# Fitting a minibinder to a bacterial YCII-related protein

The starting design was a 66-residue minibinder, and its target was a bacterial YCII-related domain-containing protein.

Target sequence: MKYFAATYTYGEQSLVDATRPAHREFIASQLSLGRIVGSGPYTDGTRALIILQLPDTATEADAAEVLDDDPYTVAGALAARDVHEWNPVTNIFS

Starting design: SGRRLPLEEEKDGARFRLVAFLEDGELRLEFTAENATPEEAEAHRRALEAIVAANRESVERYLRGN

Predicted structure:
């Protein structure tokens, strides 16, 4: 398995709030498929972390493609999104 | 198997919901409001429709689901 860490930076708060229910359904769906294995906002309320687990052939572009279906991305609720391959040297996801 | 994109707002006890979906390949928007005056409902409907319009390409791509 390959792992990817995505950091969301929230944009307009009213739009984030409007899309949050749809976003939560997206997260639940991806958790059920085993593609997202951890997610949640940072406690500072301005960002979120998403941890993806994909096949060994996956690239950062594949991880980004999964997240392109996130309602936050679809509705333009994020000011920024960063996606990087991540090596979980200590790993409880597997 | 049609995807849906709900957008929701709440203000002063009123609730507003716009759902985007495809019907026969055409973008449809369904708006509902609760505990709102007609003027409040119209203002919130326009605001939520503007979000969809500003993001139309990504919304339609999402709703198709590939």
């Amino acid at each position: 398995m390959k792992y990817f860490a995505a950091t969301y930076t929230y944009g307009e708060q009213s739009l984030v709030d409007a899309t949050r229910p749809a976003h939560r359904e997206f997260i639940a769906s991806q958790l059920s498929l085993g593609r997202i294995v951890g997610s949640g906002p940072y406690t500072d309320g301005t960002r979120a972390l998403i941890i993806l687990q994909l096949p060994d052939t996956a690239t950062e572009a594949d991880a980004a493609e999964v997240l392109d279906d996130d309602p936050y991305t679809v509705a333009g609720a994020l000011a920024a999104r960063d996606v990087h391959e991540w090596n979980p040297v200590t790993n409880i996801f597997s | 198997s049609g995807r849906r994109l709900p957008l929701e707002e709440e203000k002063d006890g009123a609730r507003f919901r716009l759902v985007a979906f495809l019907e026969d390949g055409e973008l449809r928007l369904e708006f509902t409001a609760e505990n709102a005056t007609p003027e409040e409902a119209e203002a919130h409907r326009r605001a939520l429709e503007a979000i969809v319009a500003a993001n139309r390409e990504s919304v339609e791509r999402y709703l198709r689901g590939n």

The binder laid its first strand and first helix against two helical stretches of the target. Along the strand, Leu5 to Glu8 met the target's Ala18, Thr19, Pro21, Ala22 and Pro71. From the helix, Ile51, Asn55, Ser58, Val59 and Tyr62 covered the target's Leu15, Asp69, Val74 and Ala75. In a binder loop, Arg3 formed a salt bridge with the target's Asp69.

All structures and binding effects described here were computed, and none has been tested by experiment. Each variant was made from, and compared with, the best design up to that point, called the working design.

## 1. Aspartate in place of Asn55

The binder's Asn55 rested on the target's Ala75 and hydrogen-bonded to its backbone. With aspartate there, predicted affinity moved sharply downward, and Asn55 stayed.

The variant could not be placed reliably on the target. Asparagine's amide can donate a hydrogen bond to a backbone carbonyl, whereas aspartate cannot, and its charge was probably unwelcome on this nonpolar patch.

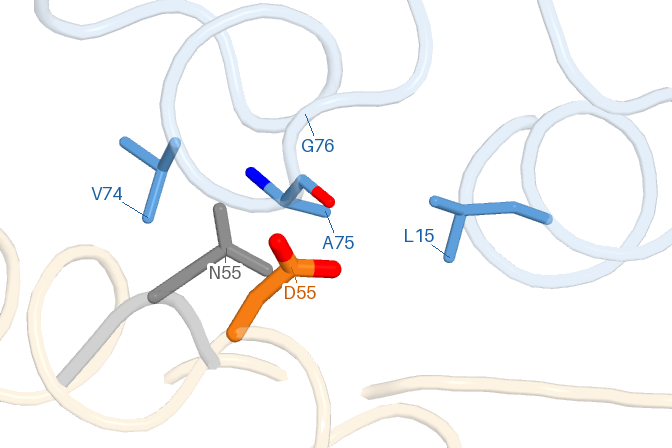
Aspartate (orange) in place of Asn55 (gray), with the target's Leu15, Val74, Ala75 and Gly76 in blue. In every panel, a dashed line is a polar contact in that particular model; the discussion ignores those that don't recur across predictions.

## 2. Alanine in place of Leu7, histidine in place of Glu8

Leu7 lay against the target's Thr19, while Glu8 touched target Pro21 and shared a backbone-to-backbone hydrogen bond with target Ala18. Following both mutations, modeled affinity decreased greatly, and neither was kept.

No dependable binding arrangement emerged. Losing leucine's bulk is a plausible cause, but this variant could not separate the two changes.

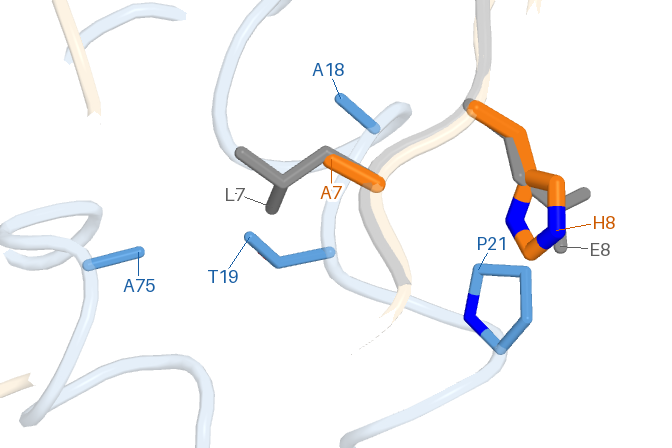
Alanine in place of Leu7 and histidine in place of Glu8, overlaid on the earlier pose, with target Ala18, Thr19, Pro21 and Ala75.

## 3. Glutamate in place of Leu7

Here Leu7, the neighbor of target Thr19, changed alone. The glutamate variant was predicted to bind far less strongly than the working design and was dropped.

Its position on the target was uncertain. A carboxylate is costly to pull out of water, which probably made it a poor substitute for a packed hydrocarbon.

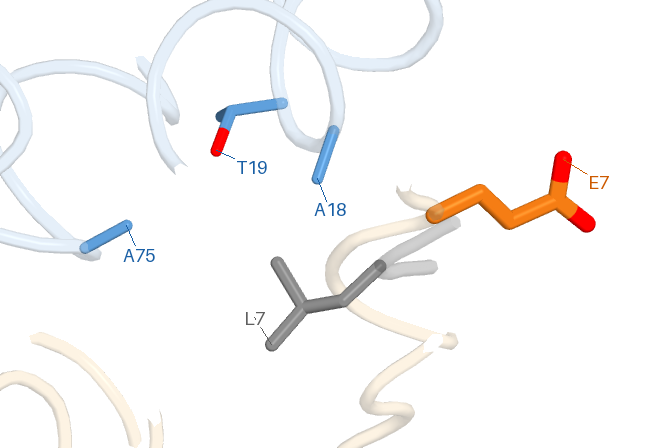
Glutamate in place of Leu7, with target Ala18, Thr19 and Ala75.

## 4. Tyrosine in place of Leu48

Leu48, in the binder's helix, had no consistent contact with the target. Tyrosine there was a large gain for predicted binding and entered the working design.

Tyr48 rested against the target's Ala18. Its longer, aromatic side chain probably spanned a gap that leucine could not, offering a flat surface to alanine's methyl group.

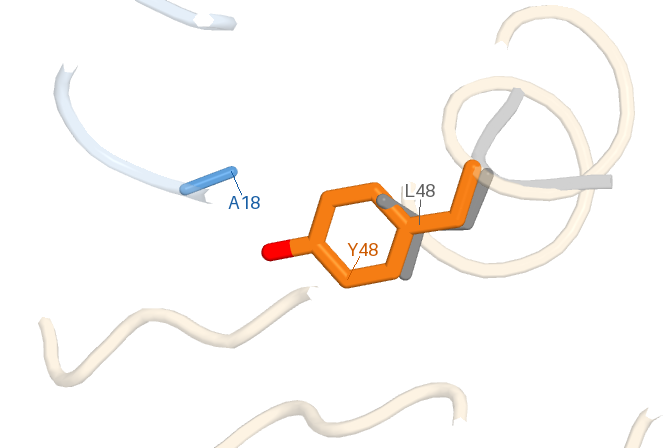
Tyrosine in place of Leu48, with target Ala18.

## 5. Glycine in place of Leu5

Leu5, early in the binder's first strand, leaned on the target's Pro71. Under the mutation to glycine, computed affinity fell steeply, so leucine remained.

The modeled complex was too uncertain to read contacts from. Glycine removes the side chain and loosens the backbone, so both the packing against proline and the strand's stability may have suffered.

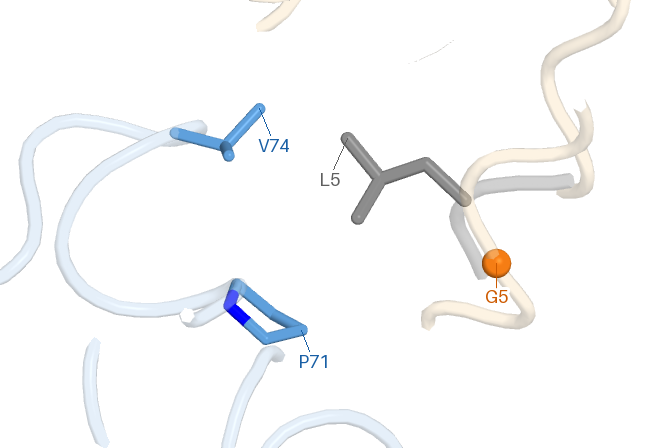
Glycine in place of Leu5, overlaid on the earlier pose, with target Pro71 and Val74.

## 6. Aspartate in place of Glu30

Glu30 sat on the binder's third strand, away from the target. Following the change to aspartate, predicted affinity was about maintained, and the working design kept Glu30.

Asp30 did not engage the target either. Shortening a distant side chain while preserving its charge probably left the interface undisturbed.

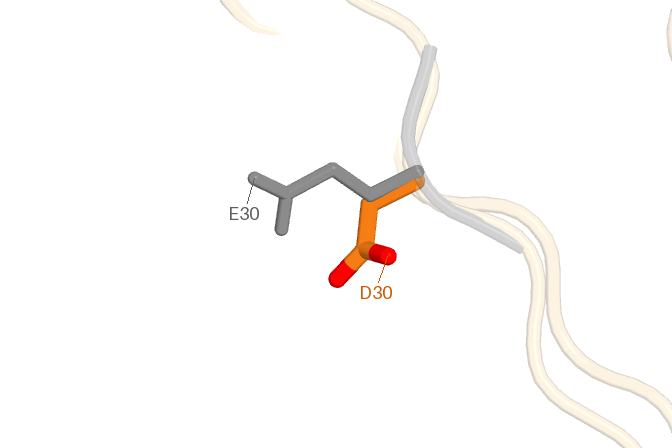
Aspartate in place of Glu30, with no target residue near enough to draw.

## 7. Methionine in place of Ile51

From the binder's helix, Ile51 pressed against the target's Leu15. The methionine variant was expected to bind less strongly and was set aside.

Met51 still touched Leu15, so the contacts alone did not explain the loss. Compact, branched isoleucine may fill this space more snugly than a flexible chain.

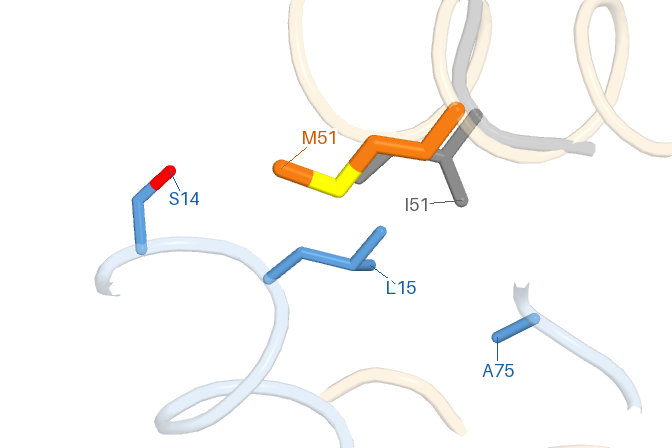
Methionine in place of Ile51, with target Ser14, Leu15 and Ala75.

## 8. Tyrosine in place of Arg3

The binder's Arg3 paired its positive charge with the target's Asp69. Tyrosine there was a heavy loss for modeled binding, and arginine stayed.

No convincing placement was found for the variant. Neutral tyrosine cannot form a salt bridge, which suggests that the charge pair helped anchor this loop.

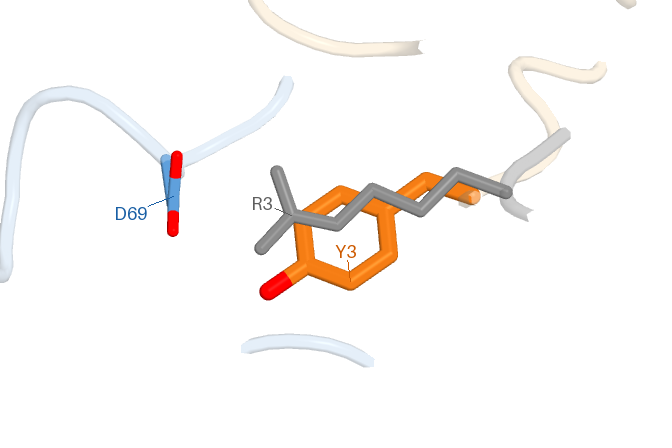
Tyrosine in place of Arg3, overlaid on the earlier pose, with target Asp69.

## 9. Glutamine in place of Glu8

Glu8 touched the target's Pro21 and hydrogen-bonded through its backbone to the target's Ala18. With glutamine, predicted affinity hardly moved, and Glu8 was retained.

Gln8 preserved both interactions. The negative charge seemed dispensable, as would be expected for a hydrogen bond between main-chain atoms.

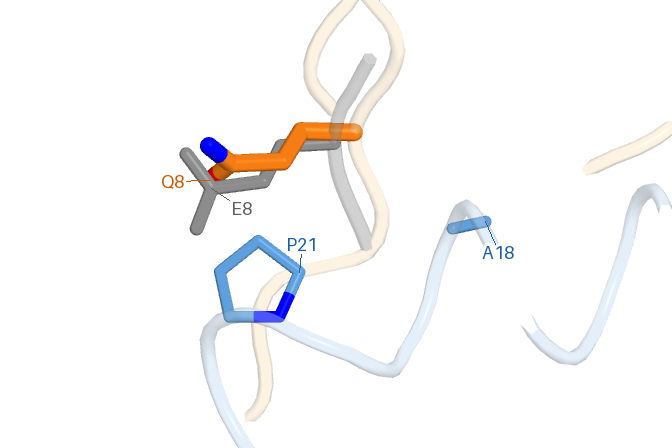
Glutamine in place of Glu8, with target Ala18 and Pro21.

## 10. Methionine in place of Leu5

Leu5 sat against the ring of the target's Pro71. After its mutation to methionine, computed affinity decreased, and leucine was kept.

Met5 lay on the target's Val74 instead of Pro71. Being nonpolar was apparently not enough, and leucine's branched shape may suit the proline better.

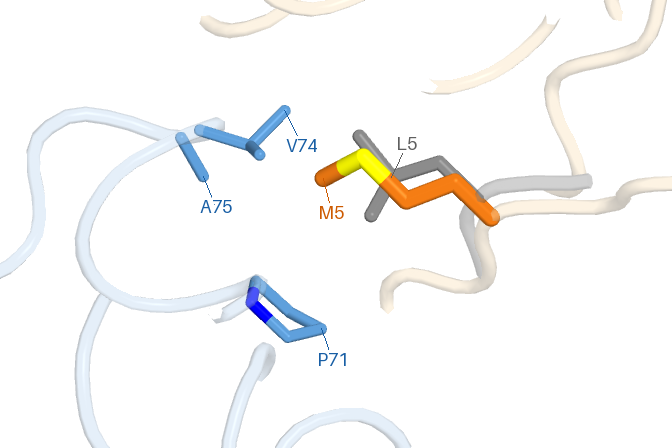
Methionine in place of Leu5, with target Pro71, Val74 and Ala75.

## 11. Phenylalanine in place of Leu7

Leu7's partner on the target was Thr19. The phenylalanine variant was predicted to bind more strongly and became the working design.

Phe7 contacted the target's Leu15 and Ala75, so the larger ring probably helped by bridging the two helical stretches. Nearby, the binder's Glu9 gained a contact with target Ala18, while Tyr48 lost its own.

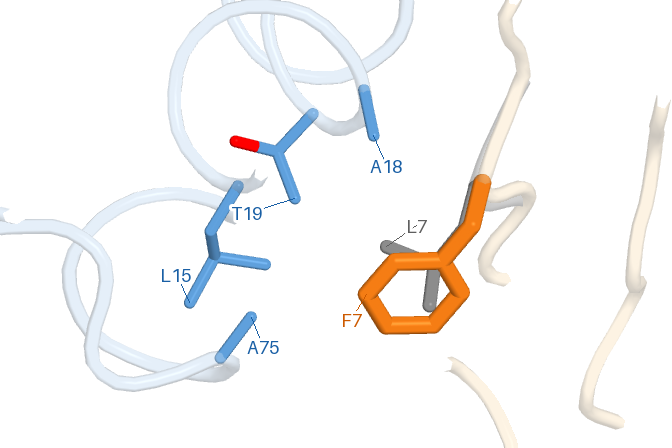
Phenylalanine in place of Leu7, with target Leu15, Ala18, Thr19 and Ala75.

## 12. Histidine in place of Phe7

The binder's Phe7 lay against the target's Leu15 and Ala75. Histidine there was a large loss for predicted binding, and phenylalanine stayed.

The variant had no well-defined seat on the target. Although aromatic, histidine is smaller and more polar, probably a poor match for these hydrocarbon side chains.

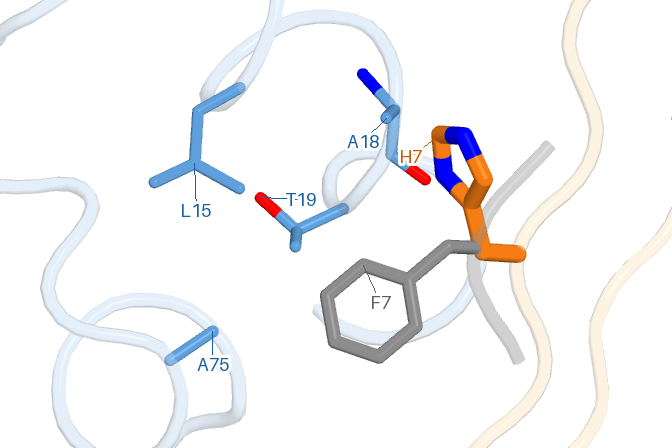
Histidine in place of Phe7, overlaid on the earlier pose, with target Leu15, Ala18, Thr19 and Ala75.

## 13. Lysine in place of Arg61

Arg61, on the binder's helix, made no lasting contact with the target. With lysine, modeled affinity stayed roughly level, and the mutation was not adopted.

Lys61 was similarly unengaged and carried the same charge, which may explain the tolerance. The binder's Tyr48 touched target Ala18 again, without evident benefit.

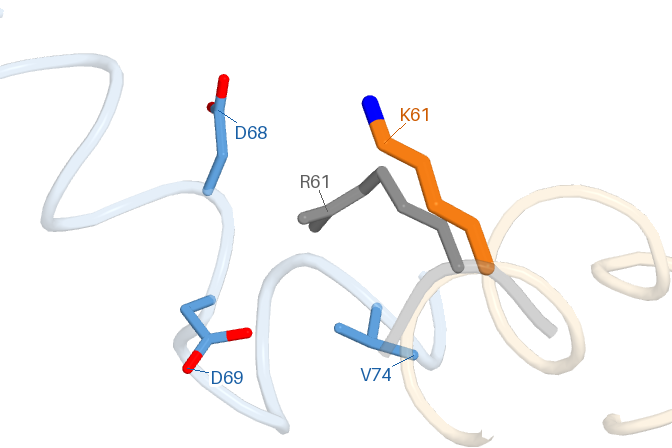
Lysine in place of Arg61, with target Asp68, Asp69 and Val74.

## 14. Methionine in place of Ile51, alongside Phe7

Ile51 now shared the target's Leu15 with the binder's Phe7. Following the change to methionine in this setting, predicted affinity again decreased, and Ile51 remained.

Met51 kept the Leu15 contact, as before. The same result in two backgrounds supported a preference for isoleucine's shape.

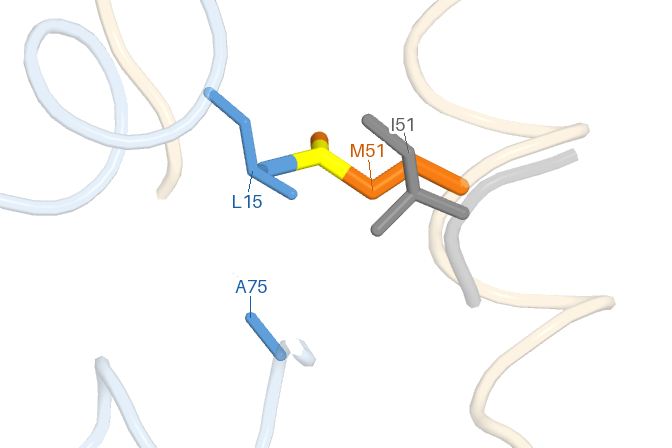
Methionine in place of Ile51, with target Leu15 and Ala75.

## 15. Valine in place of Phe7, tyrosine in place of Glu9

Phe7 spanned the target's Leu15 and Ala75, and Glu9 touched the target's Ala18. The double variant was computed to bind much less strongly and was discarded.

Its contacts could not be assigned with confidence. Valine may be too short to replace the ring, consistent with the other changes at position 7, though Tyr9 could also have contributed.

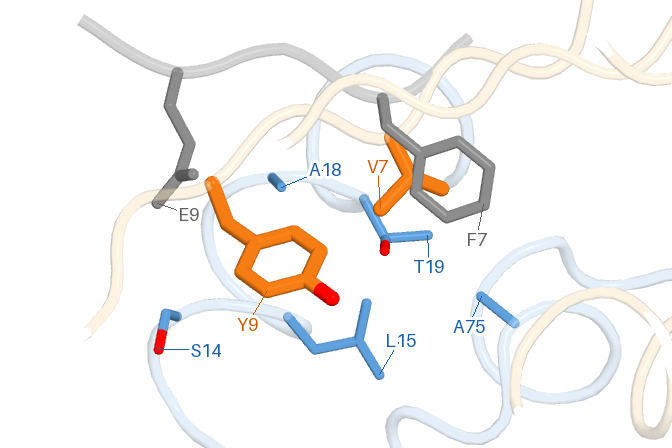
Valine in place of Phe7 and tyrosine in place of Glu9, with target Ser14, Leu15, Ala18, Thr19 and Ala75.

## 16. Methionine in place of Glu8

Glu8 still met the target's Ala18 backbone and Pro21 ring. Methionine there was essentially neutral for predicted binding, and glutamate stayed.

Met8 held both contacts, and the binder's Tyr48 regained its contact with Ala18. As with glutamine, the backbone appeared to matter more than the side chain's polarity.

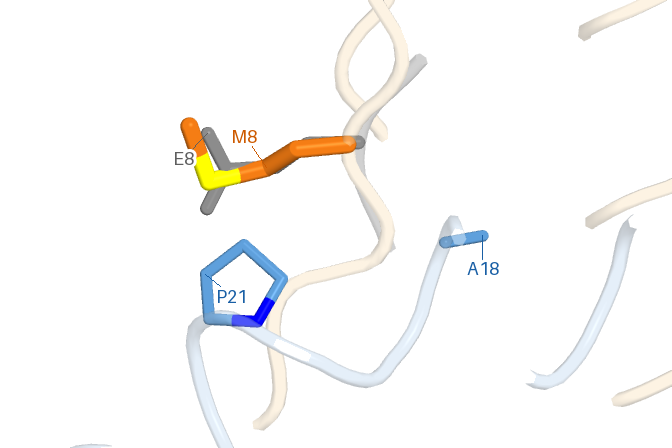
Methionine in place of Glu8, with target Ala18 and Pro21.

## 17. Alanine in place of Asn55

Asn55 both touched the target's Ala75 and hydrogen-bonded to its backbone. Under the mutation to alanine, modeled affinity moved downward, so asparagine was retained.

Ala55 still touched Ala75, but the hydrogen bond was gone, and the binder's Phe7 lost contact with target Leu15. Together with the aspartate result, this pointed to a preference for a hydrogen-bond donor here.

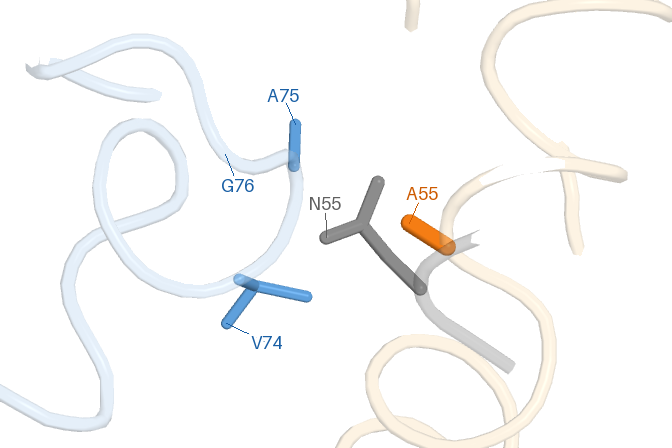
Alanine in place of Asn55, with target Val74, Ala75 and Gly76.

## 18. Alanine in place of both Glu9 and Arg46

Glu9 lay against the target's Ala18, while Arg46, in the binder's helix, had no regular partner on the target. Following both mutations, predicted affinity increased, and both were carried forward.

Neither alanine made a persistent target contact, but the binder's Tyr48 returned to Ala18. Trimming Glu9 may have made room for it. However, that contact had also returned in neutral variants, so the contacts did not fully explain the gain, and neither mutation could be credited alone.

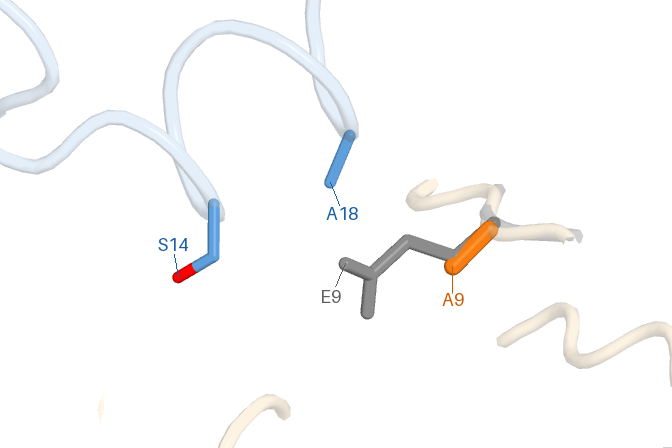
Alanine in place of Glu9, with target Ser14 and Ala18.

## What this target wants from a binder

The best design came from variant 18 and carried Phe7, Ala9, Ala46 and Tyr48. It was predicted to bind far better than the starting design, with a confidently modeled interface.

Final design: SGRRLPFEAEKDGARFRLVAFLEDGELRLEFTAENATPEEAEAHRAAYEAIVAANRESVERYLRGN

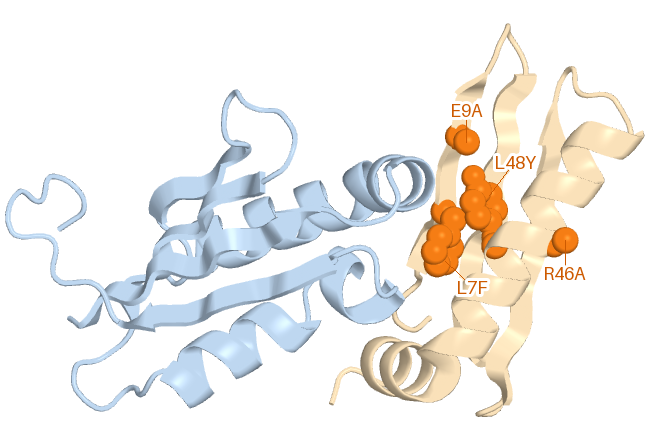
The final complex, with the target in pale blue, the binder in pale orange and the side chains that differ from the start as orange spheres.

The predictions favored well-fitted nonpolar side chains over the target's helices. A large hydrophobic ring at binder position 7 covered target Leu15, Thr19 and Ala75 in the final design, and tyrosine at 48 reached target Ala18. Branched Leu5 and Ile51, on target Pro71 and Leu15 respectively, both fared better than methionine.

They also favored polar anchors: arginine at binder position 3 for target Asp69, and asparagine at 55 for the backbone of target Ala75. Position 8 hydrogen-bonded through its backbone and accepted glutamate, glutamine or methionine, while alanines at 9 and 46 were favored as a pair. The binder's Pro6 on target Ala22, and its Ser58, Val59 and Tyr62 around target Val74, completed the interface but were never varied.

The single changes most strongly disfavored in the predictions were a charged or polar residue at binder position 7, glycine at 5, aspartate at 55 and tyrosine in place of Arg3.